Side-chain swaps in an antibody Fv modelled against HU-beta

The surface covered by the antibody lay near the N terminus of the bacterial DNA-binding protein HU-beta. It comprised a helix bearing acidic side chains, a short loop, and the lysine-rich start of the next helix. All structures and outcomes here were computed predictions, and none was measured in a laboratory.

Target sequence: MTKTELVDNIAEKTGLTKKDSKQAVDAFLEVITDTLKSEATKDADERDKVQLIGFGSFEVRDRSARTGRNPQTGEELQIPARKVPAFKSGKGLKDAVNGDK

Starting Fv: VH: EVQLQESGPSLVKPSQTLSLTCSVTGDSITNNNWSWIRKFPGNKLEYMGYILNSGNTYYHPSLKSRISITRDTSKNQHYLQLSSVTTEDTATYYCANGKLDYWGEGTLVTVSA VL: DIVLTQSPATLSVTPGDSVSLSCRASQSVDLFLHWYQQKSHESPRLLIKYASKSISGIPSRFSGSGSGTDFTLSINSVETEDFGMYFCQQDFDQVRTFGGGTKLEIK

Predicted complex (target, then binder):
């Protein structure tokens, strides 16, 4: 399903125009992106999430620094600590995927 | 396998109300939005309006004072009414779903004295 | 209202020719531009959705391109069954509109 198809299906369900539905979807993605960018500047224990009760949450997680190996030279290389955006599915979404709840 | 069929009069006098029925088979009308489109002599198509599965309607602004789209979920039908018709309303009328991927066969309506 | 201008109004071709039909919108419709074929005494048939998405059951010789305001329907190697009217349609805005159509006819 492409973004264009998602927008069309949202418009069909809501009765909004495709134009307004596109604006809503774009704004949804932008707000999540901007929120996670802001939360990424905080220490992990101070971060908030974008919580969609019954669906899931968007958050920033830390990934530890680690040592890797250059496959060309065999030399050790340092892979720096990074922040990663993540989605954690909620029970409602997990149950829906399994078709029995 | 979803099929749509228009029915109603082929001749209507000026100033009367044109009333058309769209009968839907192969699915429930509550599973879709439904549209009316007309084709004028000279191959011009006009999107007249649609009804949502919620029952809310949207009409072309030029028709808003004269048009009504309704439905009867127990009969699996939706309806077009166009009041105060003139000879300029002579067209082939189609019903379709909201996304316009299922169309009825069309019915020619002539408005003539 | 978003006006869709189709050109040419009539296109006369021999079977086997490849053709392009133009649709230009008076303002952006993003990718919400769809193509329909209507043969004599038939209802319109959806050919292309979202400017370029293929539809199951439509011959692969039909393809679409474009976005925003300029759109093209291409027919590679026209067959005798392809003659008829072609319409573009937008549903991006509240007032949904059709183009004036292009008639594809045998030369």
């Amino acid at each position: 399903m492409t973004k264009t198809e998602l927008v069309d299906n949202i418009a069909e369900k809501t009765g909004l125009t495709k134009k307004d539905s596109k604006q809503a979807v774009d704004a949804f993605l932008e707000v999540i992106t901007d929120t996670l960018k802001s939360e990424a500047t905080k220490d992990a224990d101070e971060r908030d999430k974008v919580q969609l009760i019954g669906f899931g949450s968007f958050e920033v997680r830390d990934r530890s620094a680690r040592t890797g190996r250059n496959p060309q030279t065999g030399e050790e290389l340092q892979i720096p600590a990074r922040k990663v955006p993540a989605f954690k599915s909620g029970k409602g979404l997990k149950d829906a995927v399994n078709g029995d709840k | 396998e979803v099929q749509l069929q228009e029915s109603g009069p082929s001749l209507v006098k000026p100033s009367q109300t044109l009333s058309l029925t769209c009968s839907v088979t192969g699915d429930s009308i509550t599973n879709n939005n439904w549209s009316w489109i007309r084709k004028f002599p000279g191959n011009k198509l006009e999107y007249m309006g649609y009804i949502l599965n919620s029952g809310n309607t949207y009409y072309h602004p030029s028709l808003k004072s004269r048009i009504s789209i309704t439905r009867d979920t127990s009969k699996n039908q939706h309806y077009l009414q166009l009041s105060s018709v003139t000879t300029e309303d002579t067209a082939t009328y189609y019903c379709a779903n909201g996304k316009l991927d299922y169309w009825g066969e069309g019915t020619l309506v002539t408005v003539s004295a | 209202d978003i006006v869709l201008t189709q050109s040419p109004a009539t296109l006369s071709v021999t079977p086997g020719d490849s053709v392009s039909l133009s649709c230009r919108a008076s303002q952006s419709v993003d990718l919400f531009l769809h193509w329909y074929q209507q043969k004599s005494h038939e209802s319109p048939r959806l050919l292309i959705k979202y400017a370029s998405k293929s539809i199951s059951g439509i011959p692969s010789r039909f393809s679409g391109s474009g976005s925003g305001t300029d759109f093209t329907l291409s027919i590679n190697s026209v067959e005798t069954e392809d003659f008829g009217m072609y319409f573009c349609q937008q549903d991006f805005d509240q007032v949904r509109t059709f183009g004036g159509g292009t008639k594809l006819e045998i030369k």

Numbering runs sequentially along each chain. Antibody residues are marked heavy or light, and unmarked residues belong to the target. Each variant was built on and compared with the baseline, the best design up to that point.

The first variant combined light D30N in CDR-L1, where the aspartate lay against K22, with light F92P in CDR-L3, where the ring rested on K18 and K19. It seemed from the prediction that the pair was unfavorable to binding. The asparagine still touched K22, and the proline made backbone hydrogen bonds but lacked the ring's packing. Losing that cover, or the negative charge near K22, may have been the cost.

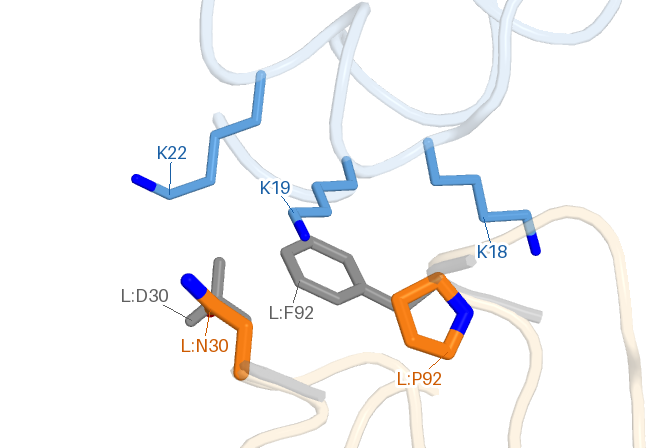
Light F92P and D30N near K18, K19 and K22, with old side chains gray, new ones orange and target residues blue. The close-ups each come from a single predicted structure, whose polar contacts are dashed; the text counts only contacts that most of the models share.

Heavy Y50R changed a CDR-H2 tyrosine with no stable contact, while light F92R replaced the ring on K18 and K19. Predicted binding fell sharply against the baseline. No reliable binding geometry emerged, though repulsion between arginine and these lysines was a plausible cause.

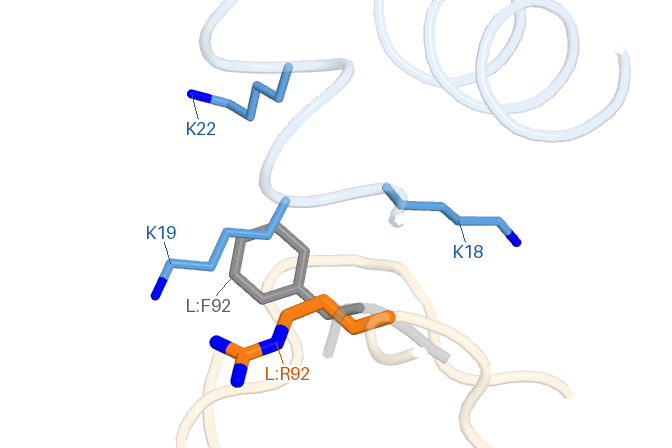
Light F92R near K18, K19 and K22.

Heavy L52M altered the CDR-H2 contact with G15, and light F92W enlarged the ring on K18 and K19. This variant was predicted to bind more strongly and became the baseline. Methionine stayed on G15, tryptophan also reached K22, and light D30 gained a salt bridge to K22. A broad ring can cover the hydrocarbon stems of lysines, which may have helped, although neither swap was tested alone.

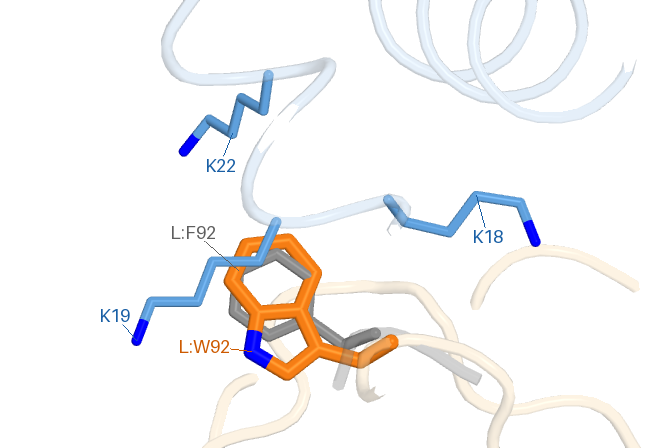
Light F92W near K18, K19 and K22.

Next came heavy M52L at the G15 contact, heavy N56S at a position without lasting contact, and heavy K99R in CDR-H3, where lysine touched N9 and E12. Together they appeared inconsequential for predicted binding and were not kept. Leucine still met G15, serine remained unengaged, and arginine added a salt bridge to D8. These conservative swaps may have mattered little or offset one another.

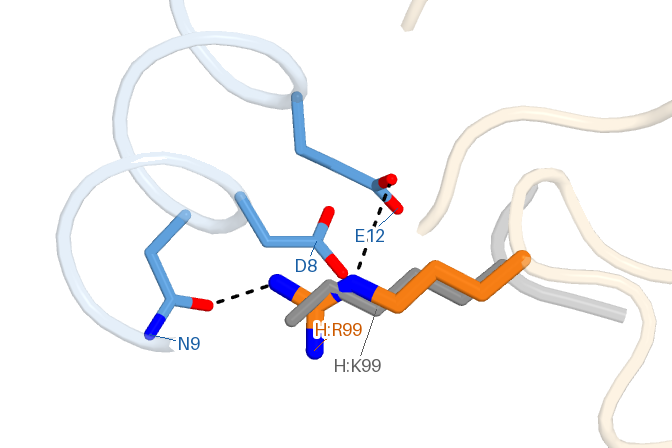
Heavy K99R near D8, N9 and E12.

Heavy G98K added a side chain where CDR-H3 only grazed E12, and light R96F removed a CDR-L3 positive charge near K18. Predicted binding rose, and both were carried forward. The lysine formed a salt bridge with E12, despite lying near K18 itself, while the phenylalanine made no persistent contact. Better charge matching probably contributed, through either swap or both.

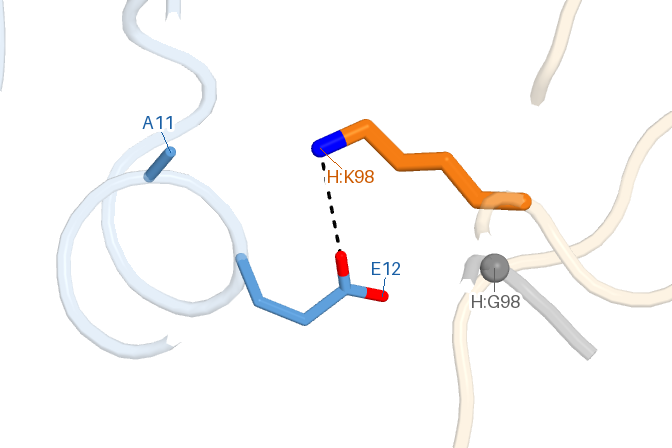
Heavy G98K near A11 and E12.

Heavy K98S removed that bridge to E12, light L31K changed a leucine that skimmed T4, and light W92E replaced the ring over K18, K19 and K22. The variant was expected to bind far less strongly. It could not be placed reliably on the target. Glutamate's charge suited the lysines, but presumably could not make up for the combined changes.

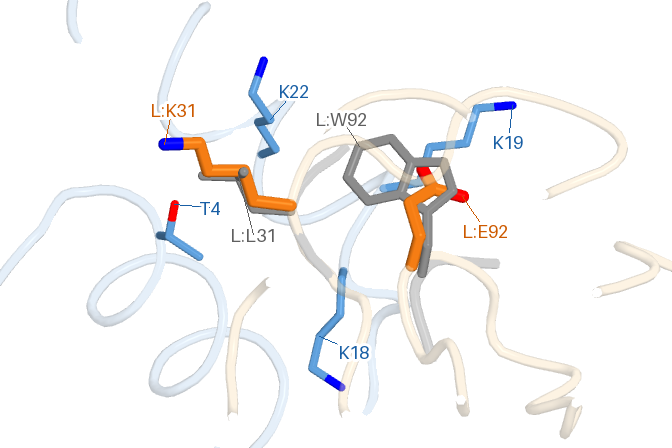
Light W92E and L31K near T4, K18, K19 and K22, with the variant laid onto the earlier design's pose.

Light F32L replaced a CDR-L1 ring touching T4, V7, D8 and K18, and light W92F shrank the ring on the lysines. In the model, the pair seemed highly unfavorable to binding. Leucine lost V7 and D8, and phenylalanine lost K22, suggesting that the smaller side chains together covered too little of the helices.

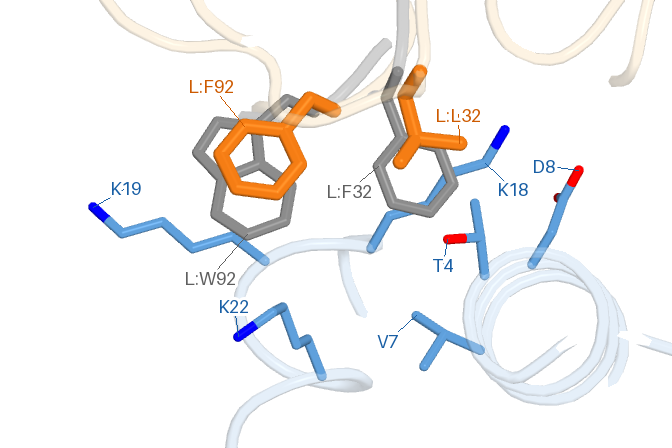
Light W92F and F32L near T4, V7, D8, K18, K19 and K22.

Heavy K99R was tried again, the lysine now only packing against E12. It came with light Y50D, replacing a CDR-L2 tyrosine that lay on T4 and E5 and hydrogen-bonded to D8, and light V95P, at a position with no regular contact. Predicted binding went up, making this the baseline. Arginine formed salt bridges to D8 and E12 and a hydrogen bond to N9. The aspartate touched only T4 and the proline stayed clear, while heavy Y50 gained a hydrogen bond to the G15 backbone. Arginine's broad charged tip suited the acidic helix, but the earlier neutral result with it suggested that its surroundings or the accompanying swaps mattered.

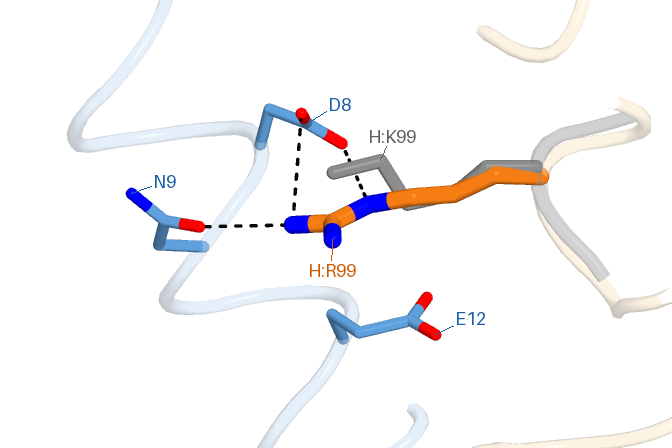
Heavy K99R near D8, N9 and E12.

Light D30N and light D91G removed salt bridges to K22 and K18, respectively, while light F32I replaced the ring on T4, V7 and K18. Binding was predicted to be much weaker. The model found no dependable arrangement, plausibly because charge pairing and aromatic packing were withdrawn together.

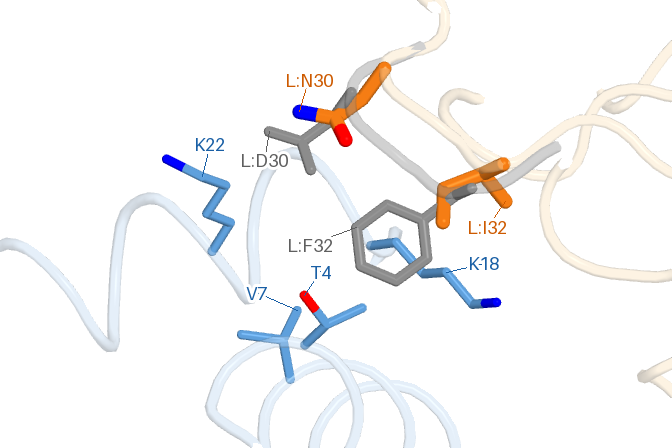
Light F32I and D30N near T4, V7, K18 and K22.

Heavy Y50Q changed the hydrogen-bond partner of G15, and heavy K98M changed a salt-bridge partner of E12. These swaps appeared unfavorable to modelled binding. Glutamine only brushed G15, and methionine lay against E12 without pairing with its charge. Either lost polar interaction could have been responsible.

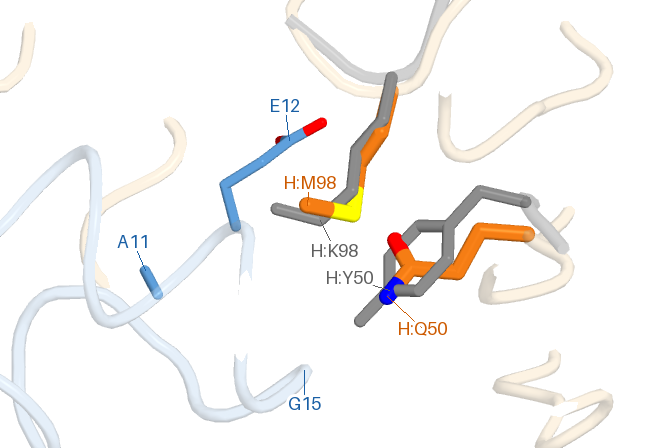
Heavy K98M and Y50Q near A11, E12 and G15.

Heavy R99Y replaced the arginine engaging D8, N9 and E12, and light D93G removed a salt bridge to K19. Computed binding dropped steeply. Tyrosine settled against A11, E12 and K18, glycine made no lasting contact, and heavy K98 lost its bridge to E12. Packing apparently could not replace the charge pairs.

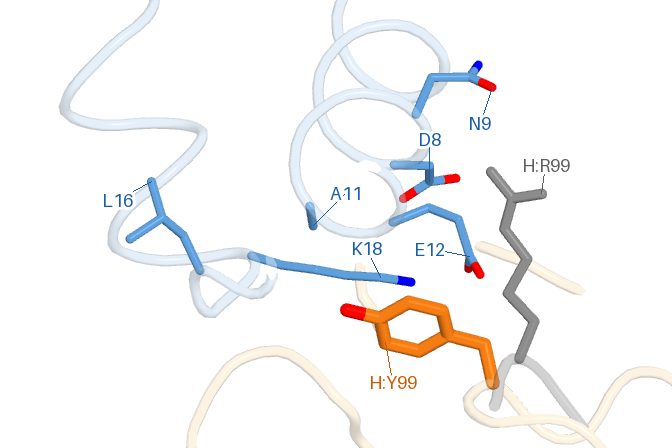
Heavy R99Y near D8, N9, A11, E12, L16 and K18.

Heavy M52Y and heavy K98Y placed tyrosines at the G15 contact and the E12 salt bridge. The variant probably bound far less strongly, according to the prediction. Heavy Y52 still met G15, but heavy Y98 only grazed L16. Hydrogen bonds from heavy N33 to E12 and heavy Y50 to G15 also disappeared, so the rings may have disturbed their neighbors besides removing a charge.

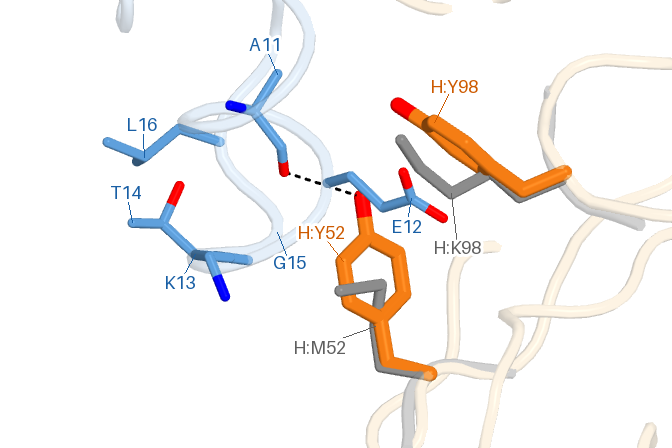
Heavy M52Y and K98Y near the target stretch from A11 to L16.

Heavy R99S shortened the side chain engaging D8, N9 and E12, and light F32I replaced the ring on T4, V7 and K18. The combination seemed unfavorable to predicted binding. Serine only hydrogen-bonded to E12, isoleucine kept only K18, and light D30 lost its bridge to K22. Both replacements likely lacked the reach of the originals.

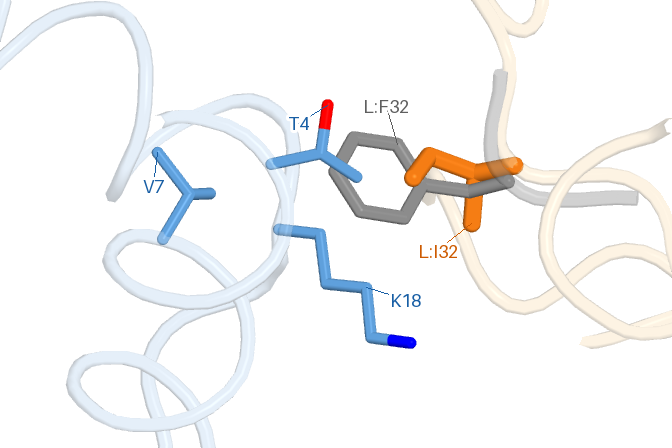
Light F32I near T4, V7 and K18.

Heavy N33Y changed a CDR-H1 residue hydrogen-bonded to E12, light F32W enlarged the ring on T4, V7 and K18, and light K49N altered a framework lysine at the edge of D8. Predicted binding was far below the baseline. Tryptophan added contacts with D8 and K22, but tyrosine kept only the backbone hydrogen bond and packing at E12, and asparagine lost touch. Heavy R99 lost its bonds to D8 and N9, and light D50 lay close to the like-charged D8. Disrupted polar pairing may have outweighed the added packing.

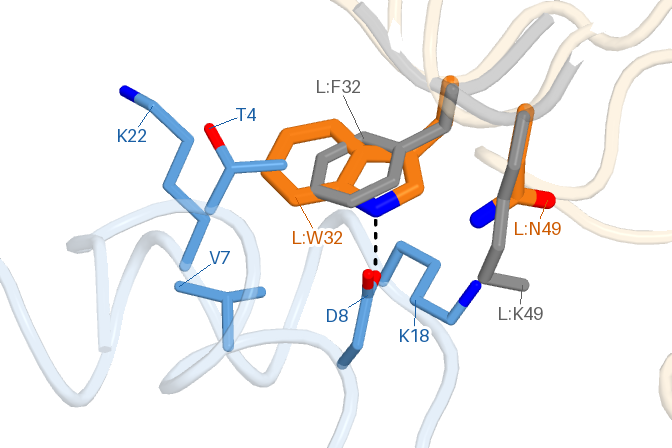
Light F32W and K49N near T4, V7, D8, K18 and K22.

Light L31Q changed the leucine skimming T4, and light W92F reduced the ring over K18, K19 and K22. This variant was expected to bind about as strongly and was not adopted. Glutamine hydrogen-bonded to T4, while phenylalanine kept K18 and K19 but lost K22. Unless glutamine was compensating, this pointed to light F32L as the main liability when it accompanied light W92F earlier.

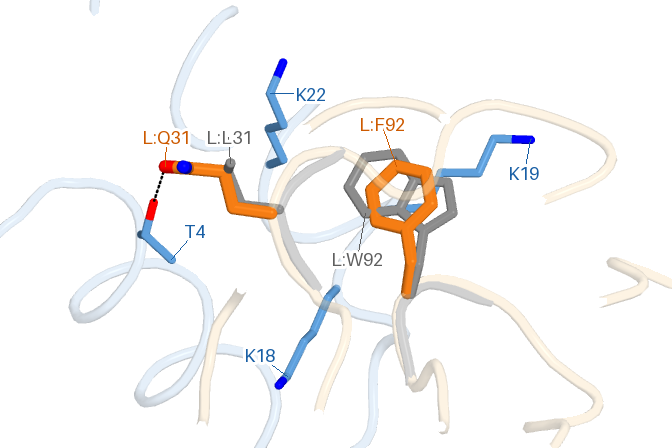
Light W92F and L31Q near T4, K18, K19 and K22.

Light D30E lengthened the acid paired with K22, and light F32Y added a hydroxyl to the ring on T4, V7 and K18. The pair appeared inconsequential for computed binding, so the baseline stood. Existing contacts at both positions persisted, and tyrosine added a hydrogen bond to the T4 backbone. Preserving charge and ring shape was probably sufficient.

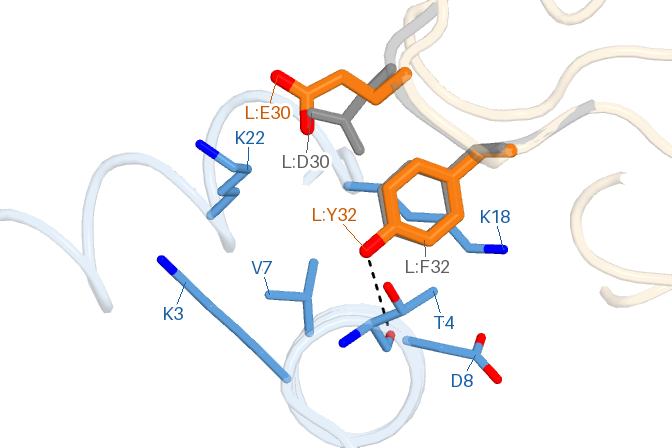
Light F32Y and D30E near K3, T4, V7, D8, K18 and K22.

The best design overall carried heavy L52M, G98K and K99R with light Y50D, F92W, V95P and R96F. It was predicted to bind far better than the starting Fv, with a confidently modelled interface.

Final Fv: VH: EVQLQESGPSLVKPSQTLSLTCSVTGDSITNNNWSWIRKFPGNKLEYMGYIMNSGNTYYHPSLKSRISITRDTSKNQHYLQLSSVTTEDTATYYCANKRLDYWGEGTLVTVSA VL: DIVLTQSPATLSVTPGDSVSLSCRASQSVDLFLHWYQQKSHESPRLLIKDASKSISGIPSRFSGSGSGTDFTLSINSVETEDFGMYFCQQDWDQPFTFGGGTKLEIK

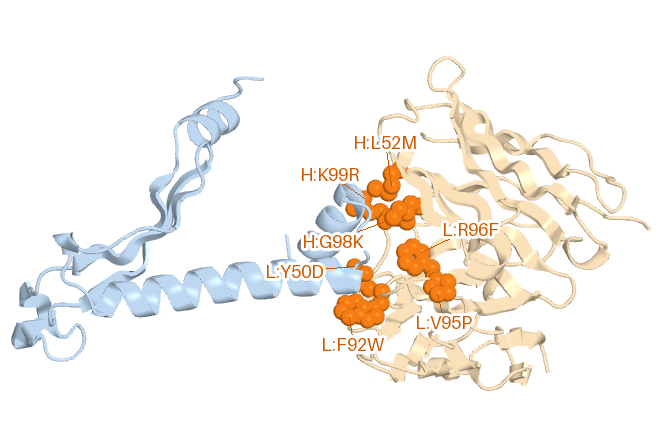
The final complex, with the target pale blue, the antibody pale orange and side chains differing from the start as orange spheres.

The predictions favored a binder that matched both charged regions of this surface. On the acidic helix, they favored positive side chains at heavy 98 and 99 facing E12 and D8, with heavy N33 hydrogen-bonding to E12 and light K53 pairing with E5. On the basic helix, they favored acids at light 30, 91 and 93 facing K22, K18 and K19. Aromatic rings complemented these charges: phenylalanine or tyrosine at light 32 over T4, V7 and K18, and tryptophan or phenylalanine at light 92 along the lysines. At G15, heavy Y50 supplied a hydrogen bond, and methionine or leucine at heavy 52 supplied packing. Although swaps were only assessed in combination, the predictions argued against removing these charges, placing aliphatic or charged residues at the aromatic positions, and crowding E12 with bulky rings.